# Designing a nanobody against a Bacteroidota GIY-YIG nuclease family protein

Target sequence: MKTKKELKDQYKQMEFPMGVFQVKCTVNEKVLVDNSVDIESKWNRHRMELKFGNHKNKDLQSDWNNYGEDKFVVETLSVLKKSEEENVNYNKELKALQNLIIEERKIENTY

Starting nanobody: EVQLVESGGGLVQAGGSLRLSCVASGITVSSDQLAWYRQPPGNERDWVATIILRILRYADSVKGRFTVSRDNAKNTLYLQMNSLEPEDTATYYCWDKNNKIWGQGTLVTVSS

In silico complex, binder last:
Amino acid sequence: MKTKKELKDQYKQMEFPMGVFQVKCTVNEKVLVDNSVDIESKWNRHRMELKFGNHKNKDLQSDWNNYGEDKFVVETLSVLKKSEEENVNYNKELKALQNLIIEERKIENTY
Amino acid sequence: EVQLVESGGGLVQAGGSLRLSCVASGITVSSDQLAWYRQPPGNERDWVATIILRILRYADSVKGRFTVSRDNAKNTLYLQMNSLEPEDTATYYCWDKNNKIWGQGTLVTVSS
């Protein structure tokens, strides 16, 4: 039987990934590429903004309204591993990774 | 002002190893996006590996055999090439994306 600490440590290792992801419209293959230290939380924020009509990307909001939520998928493109060092600037690394992924995959059809 | 100089190429038997160096001046190897490319004889220049910050990316054809590293004190980028195969024969180039500068290249020939 695992202790409470062991269960907490196992949950941390299962951690929600940080990295680069995209929200894709399956109708036109158009994507919004983004990054986050917590991909699941950032996707939930996008989804909530789209559902309530206040997303900052007007083209994405319009397609969401026209095609509906079921035409959108979220895809993790690359994961950034947490550093063992303290005080790492993950935002700078996440931005660098995002730029690399856009170049590597030649992502051009974007919101 | 910005200059990249590769060295360490040569003739090696299949299964062997080589380490290439790319000495930089006018930039800091720890801060720029740097890459290794290679051009096999009669072919286009192919991407091999990229380093930026702590991020390392490798082409599938070299993953597990090649390792990029840097020595900030020597302002030098390295490519450690292990388990070399004849298809690794190429001129290897260092590339700085921030300045859009290539080095002169260093020839690696892998014989069977």

The site is a target helix where Ala96, Leu97 and Leu100 offer a nonpolar surface flanked by Glu93, Glu103 and Glu104. The binder initially meets it mainly through its CDR2 loop, with salt bridges from Arg54 to target Glu93, Arg57 to target Glu104, and CDR3's Lys97 to target Glu103.

All structures and binding outcomes here come from computation, not measurement. Numbering runs sequentially along each chain, not by an antibody scheme. Edits are always in the binder, and each mutant is built on and compared with the current lead, initially the starting nanobody.

## CDR2 and the target helix

Ile52Phe/Arg54Asn/Arg57Trp is expected to reduce affinity greatly. No reliable complex emerges. Removing both arginines that pair with target glutamates is a plausible cause, as is a ring crowding target Ala96.

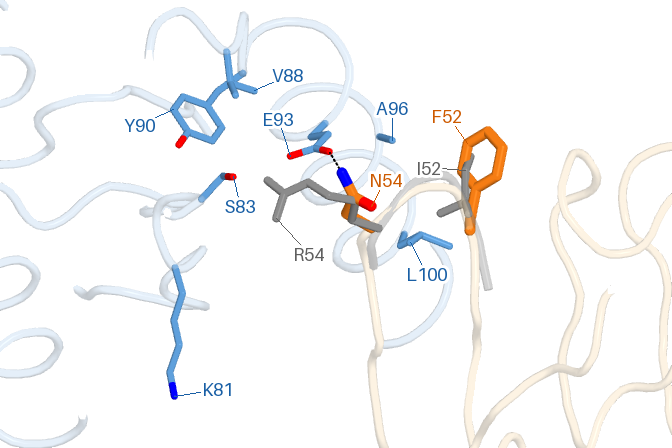
Arg54Asn and Ile52Phe near target Glu93 and Ala96, with old side chains gray, new ones orange and target residues blue. In every panel, a dashed line is a polar contact in that particular model; a bond that most other predictions lack is treated as absent in the text.

Leu53Phe/Arg54Lys/Arg57Lys is predicted to be very harmful, and its placement is uncertain. Lysine keeps the charge but lacks arginine's broad hydrogen-bonding group, so charge alone may be insufficient. The change at 53, beside target Lys92 and Glu93, could also contribute.

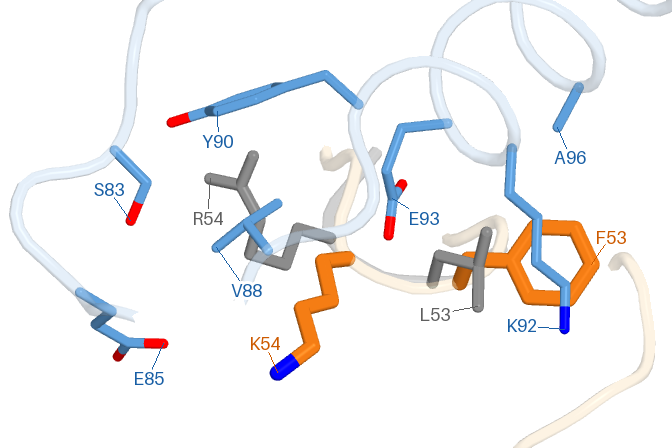
Arg54Lys and Leu53Phe near target Lys92, Glu93 and Ala96.

With Leu53Tyr/Leu56Glu, the modelled interaction gets stronger. Tyrosine keeps leucine's contacts with target Lys92 and Glu93 and also reaches Ala96, while binder Arg54 gains a hydrogen bond to the backbone of target Lys81. Neither residue at 56 steadily touches the target, making the ring the likelier contributor. This becomes the current lead.

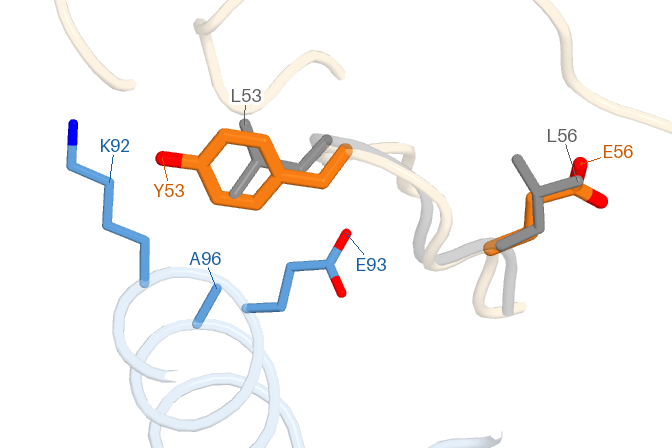
Leu53Tyr and Leu56Glu with target Lys92, Glu93 and Ala96.

Gln33Pro/Ile52Leu/Ile55Ala is expected to enhance affinity. In CDR1, proline rests against target Leu100, which glutamine only grazed. Residue 52 extends its reach from target Ala96 to Leu97 and Leu100, and the smaller Ala55 trades target Glu93 and Ala96 for Leu80, keeping Leu97.

Binder Tyr53 loses target Lys92 and Ala96, but Arg54 settles against target Leu80 and Lys81, adding a backbone-to-backbone hydrogen bond with the latter. Together, the edits seem to improve the nonpolar fit, and all three join the current lead.

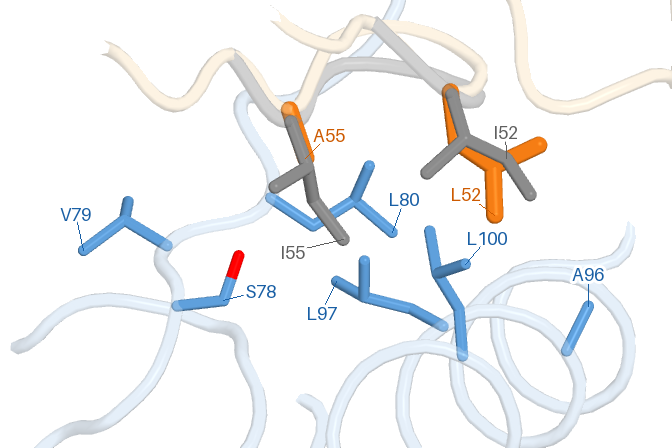
Ile55Ala and Ile52Leu near target Leu80, Leu97 and Leu100, with the old binder laid onto the new pose.

## The target's loop and nonpolar patch

Pro33Phe/Arg54Phe/Arg57Ile makes the modelled interaction much weaker, with no dependable pose. Nonpolar side chains cannot replace the salt bridges to target Glu93 and Glu104, and phenylalanine may fit poorly where proline met target Leu100.

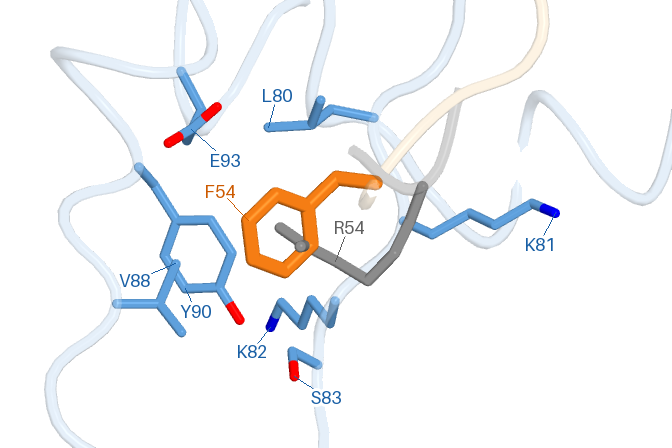
Arg54Phe near target Lys81, Ser83 and Glu93.

Tyr53Ile/Arg54Asp is predicted to do substantial harm. The binder cannot be placed reliably, but aspartate would put a negative charge where arginine paired with target Glu93, suggesting repulsion.

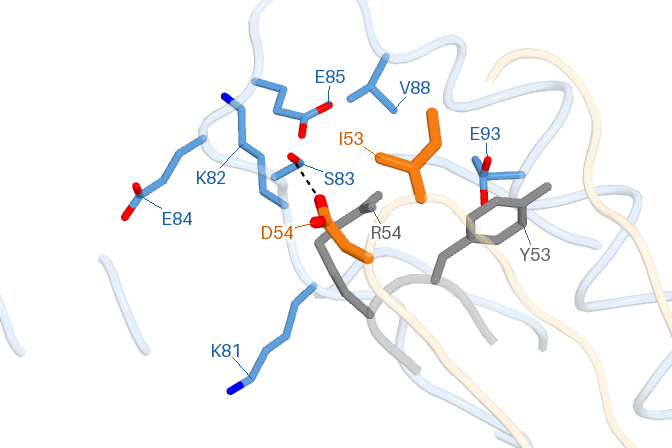
Arg54Asp and Tyr53Ile near target Lys81, Glu85 and Glu93.

A large drop in affinity is expected from Leu52Ile/Tyr53Arg. Isoleucine, which branches nearer the backbone, only brushes target Leu97 and Leu100. Residue 53 leaves target Glu93 for a salt bridge with Glu85, and binder Ala55 loses target Leu80. The new charge pair apparently cannot repay the lost packing.

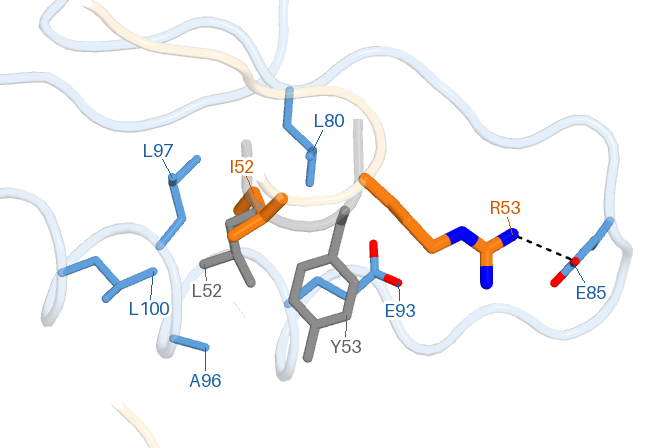
Leu52Ile and Tyr53Arg with target Glu85, Glu93, Leu97 and Leu100.

Pro33Leu/Leu52Ile/Tyr53Glu is also predicted to be very harmful. Leu33 still meets target Leu100, but residues 52 and 53 lose all steady target contact. Glutamate probably suits the neighbourhood of target Glu93 poorly.

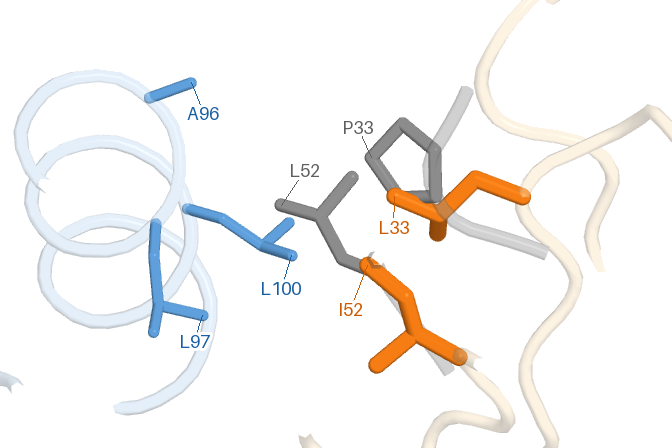
Leu52Ile and Pro33Leu with target Ala96, Leu97 and Leu100.

Under Thr50Val/Leu52Trp, the modelled interaction weakens sharply and no convincing pose remains. Tryptophan may be too large for leucine's place on the helix, while valine removes a hydroxyl lying near target Glu104.

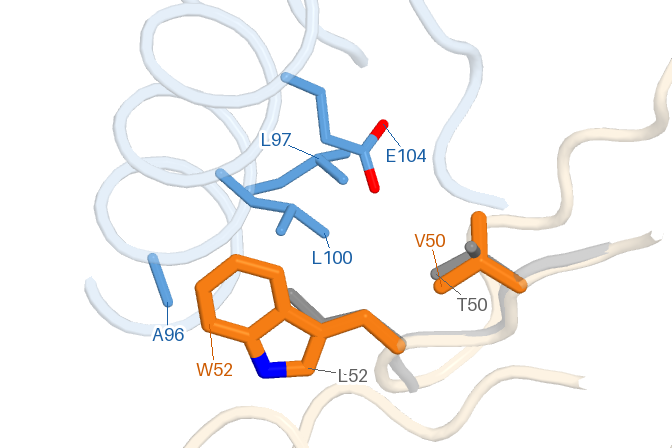
Leu52Trp and Thr50Val near target Leu97, Leu100 and Glu104, with the mutant laid onto the current lead's pose.

Arg54Lys/Arg57Ile is expected to reduce affinity severely, leaving the complex unresolved. Isoleucine cannot form the salt bridge to target Glu104, and lysine may not reproduce arginine's links to both target Glu93 and the Lys81 backbone.

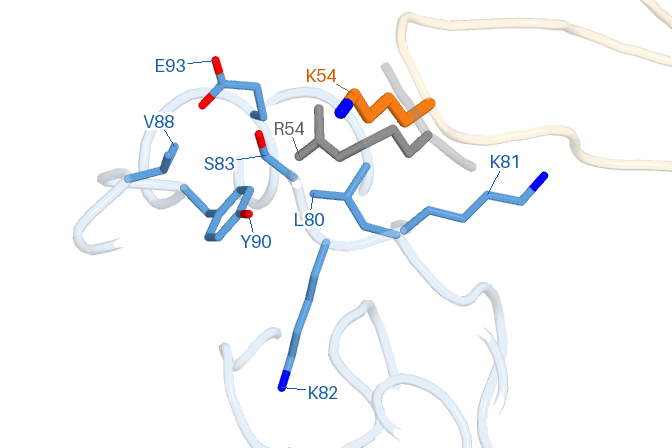
Arg54Lys near target Leu80, Lys81 and Glu93.

## The target's strand and helix face

Leu52Gln/Tyr53Asn/Ala55Val is predicted to be harmful. The binder shifts: polar Gln52 skims the target's nonpolar patch, Asn53 leaves target Glu93, and Val55 moves from target Leu80 and Leu97 to Val79 and Lys81. Binder Arg54 loses both hydrogen bonds to target Lys81. New framework salt bridges to target Lys106 do not appear to compensate.

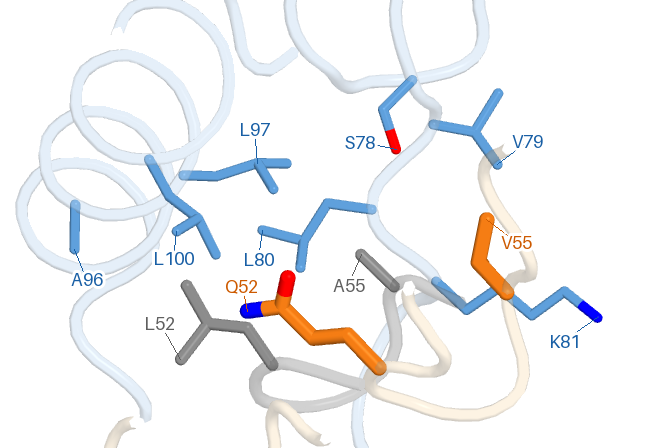
Ala55Val and Leu52Gln with target Val79, Lys81, Leu97 and Leu100.

The modelled interaction gets weaker with Leu52Ile/Lys97Asn. Here isoleucine keeps all three of leucine's partners, but the short Asn97 gives up lysine's packing on target Leu100 and salt bridge to Glu103. Binder Arg54 also loses its backbone-to-backbone bond, and Ala55 loses target Leu80. Either edit could be responsible.

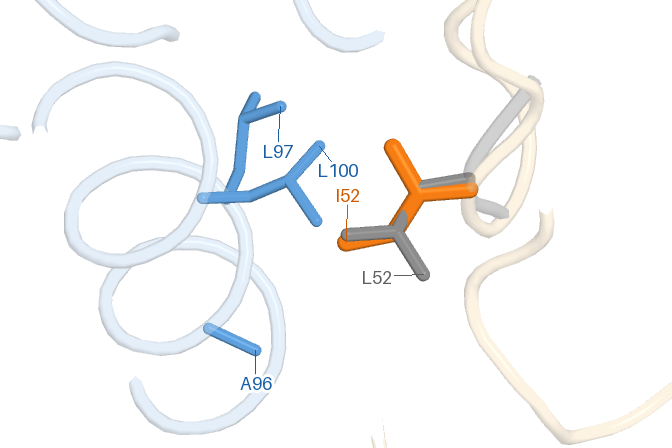
Leu52Ile with target Ala96, Leu97 and Leu100.

Pro33Tyr/Tyr53Leu is expected to reduce affinity greatly, and yields no trustworthy pose. Leucine at 53 was compatible with the starting complex, so suspicion leans toward the bulky ring at 33, beside target Leu100.

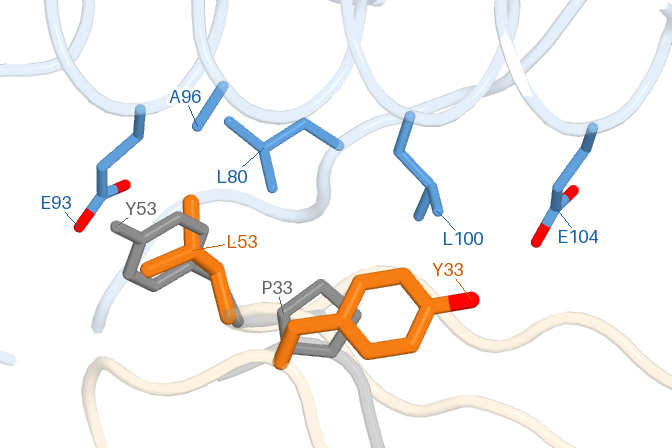
Tyr53Leu and Pro33Tyr near target Glu93, Ala96 and Leu100.

For Tyr53Phe/Arg54Lys, the prediction is harmful. Phenylalanine keeps target Glu93 and adds Ala96. Lysine retains the backbone-to-backbone bond with target Lys81, but loses the second hydrogen bond and the packing on Leu80 and Ser83, and pairs with Glu84 instead of Glu93. These losses point toward position 54, though the missing tyrosine hydroxyl may matter too.

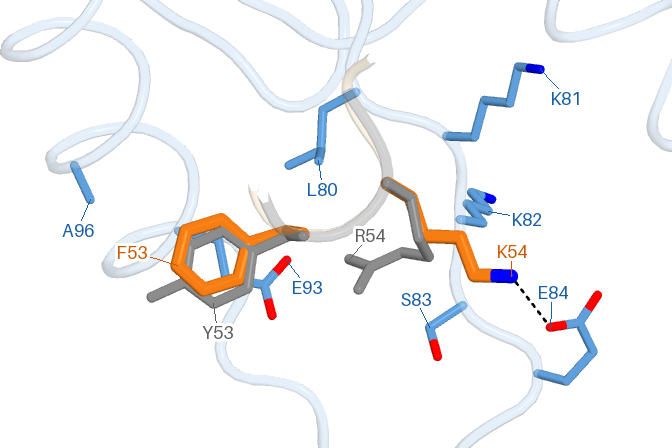
Arg54Lys and Tyr53Phe with target Lys81, Glu84 and Glu93.

Leu52Asn/Tyr53Val weakens the modelled interaction. Asparagine hardly reaches target Leu97 and Leu100, and valine leaves target Glu93 for a glancing contact with Leu80. Shorter side chains probably leave the helix poorly covered.

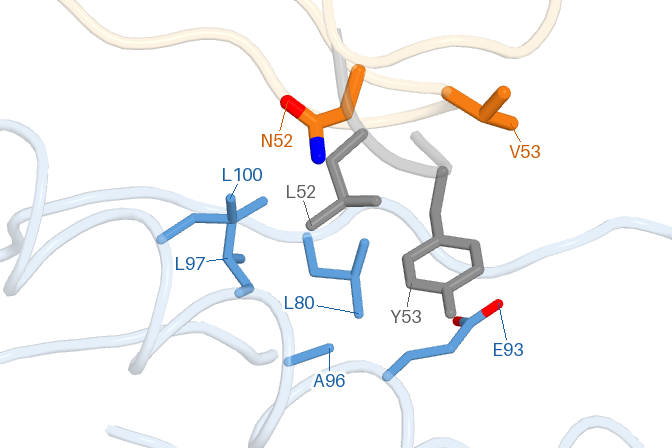
Leu52Asn and Tyr53Val with target Leu80, Glu93, Leu97 and Leu100.

Leu52Ile/Ala55Arg is predicted to be strongly harmful, with no settled binding position. A long, charged arginine seems ill suited to alanine's place against target Leu80 and Leu97, although isoleucine may share the blame.

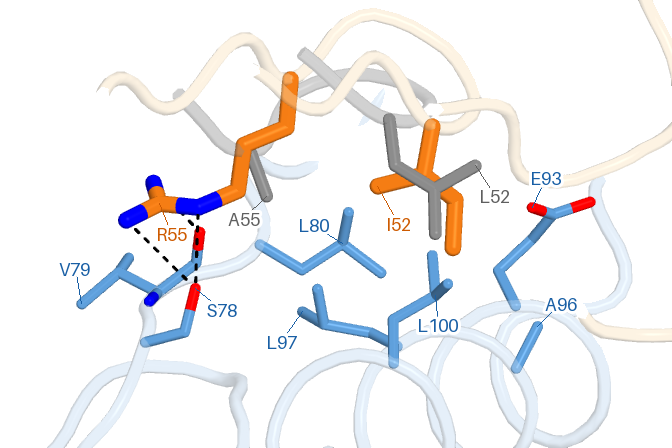
Ala55Arg and Leu52Ile near target Leu80, Leu97 and Leu100.

Expected affinity falls steeply with Leu52Gly/Arg57Lys, and the pose is again uncertain. Glycine removes the side chain covering the nonpolar patch, and lysine may not match arginine's fit against target Ile101 and Glu104.

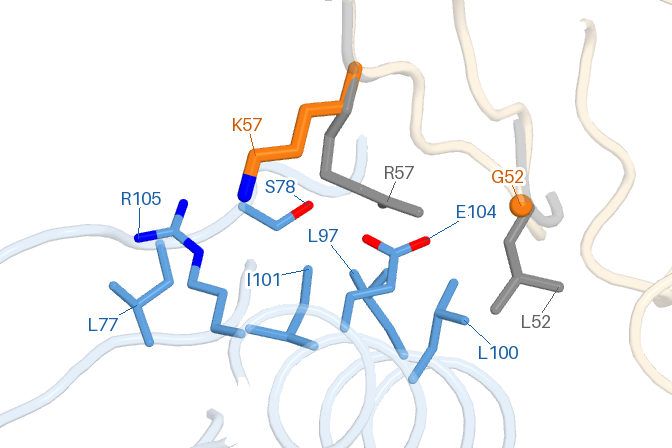
Arg57Lys and Leu52Gly near target Leu97, Ile101 and Glu104, with the mutant laid onto the current lead's pose.

Tyr58Leu/Lys97Tyr is predicted to be helpful. Residue 58 has no steady target contact before or after. Tyr97 gives up the salt bridge to target Glu103, but keeps Leu100 and both packs against and hydrogen-bonds to Glu104, a dual role that may explain the gain. Binder Trp47 and Thr50 also hydrogen-bond to target Glu104, though weaker mutants gained similar contacts. Both edits are carried forward.

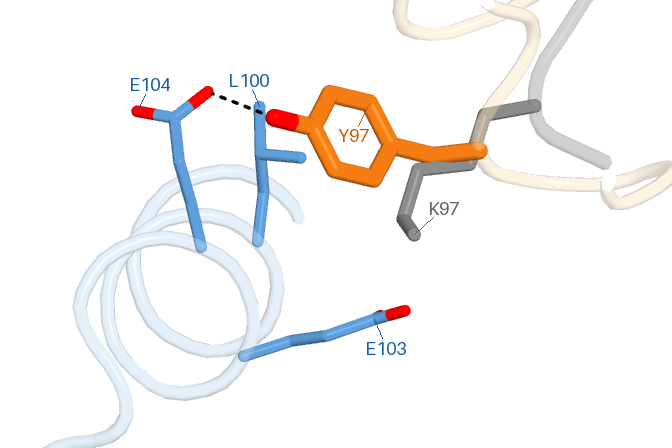
Lys97Tyr with target Leu100, Glu103 and Glu104.

## The whole interface

The best design carries Gln33Pro/Ile52Leu/Leu53Tyr/Ile55Ala/Leu56Glu/Tyr58Leu/Lys97Tyr. It is expected to bind much more strongly than the starting nanobody, and its interface is modelled with confidence.

Final sequence: EVQLVESGGGLVQAGGSLRLSCVASGITVSSDPLAWYRQPPGNERDWVATILYRAERLADSVKGRFTVSRDNAKNTLYLQMNSLEPEDTATYYCWDYNNKIWGQGTLVTVSS

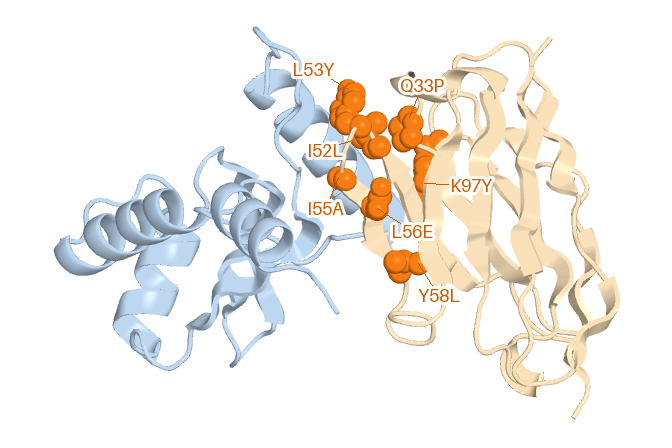
The final complex, with the target pale blue, the binder pale orange and side chains that differ from the start as orange spheres.

Because edits always came in groups, individual preferences remain inferences. The predictions favor close nonpolar packing over target Leu80, Ala96, Leu97 and Leu100, supplied by leucine at binder position 52, compact proline at 33 and small alanine at 55. Tyrosine at 53 extends this cover to target Glu93.

Around that core, they favor arginine at binder 54, linking the target's Lys81 backbone to Glu93, and at 57, pairing with target Glu104. Binder Tyr97, Trp47 and Thr50 add hydrogen bonds to that same glutamate, while binder Lys100 pairs with target Glu103.

The predictions disfavor replacing either arginine, even with lysine, placing rings at 33 or 52, putting polar residues or glycine at 52, enlarging 55, and using short or charged residues at 53. Above all, they argue against gaining peripheral salt bridges at the expense of central packing.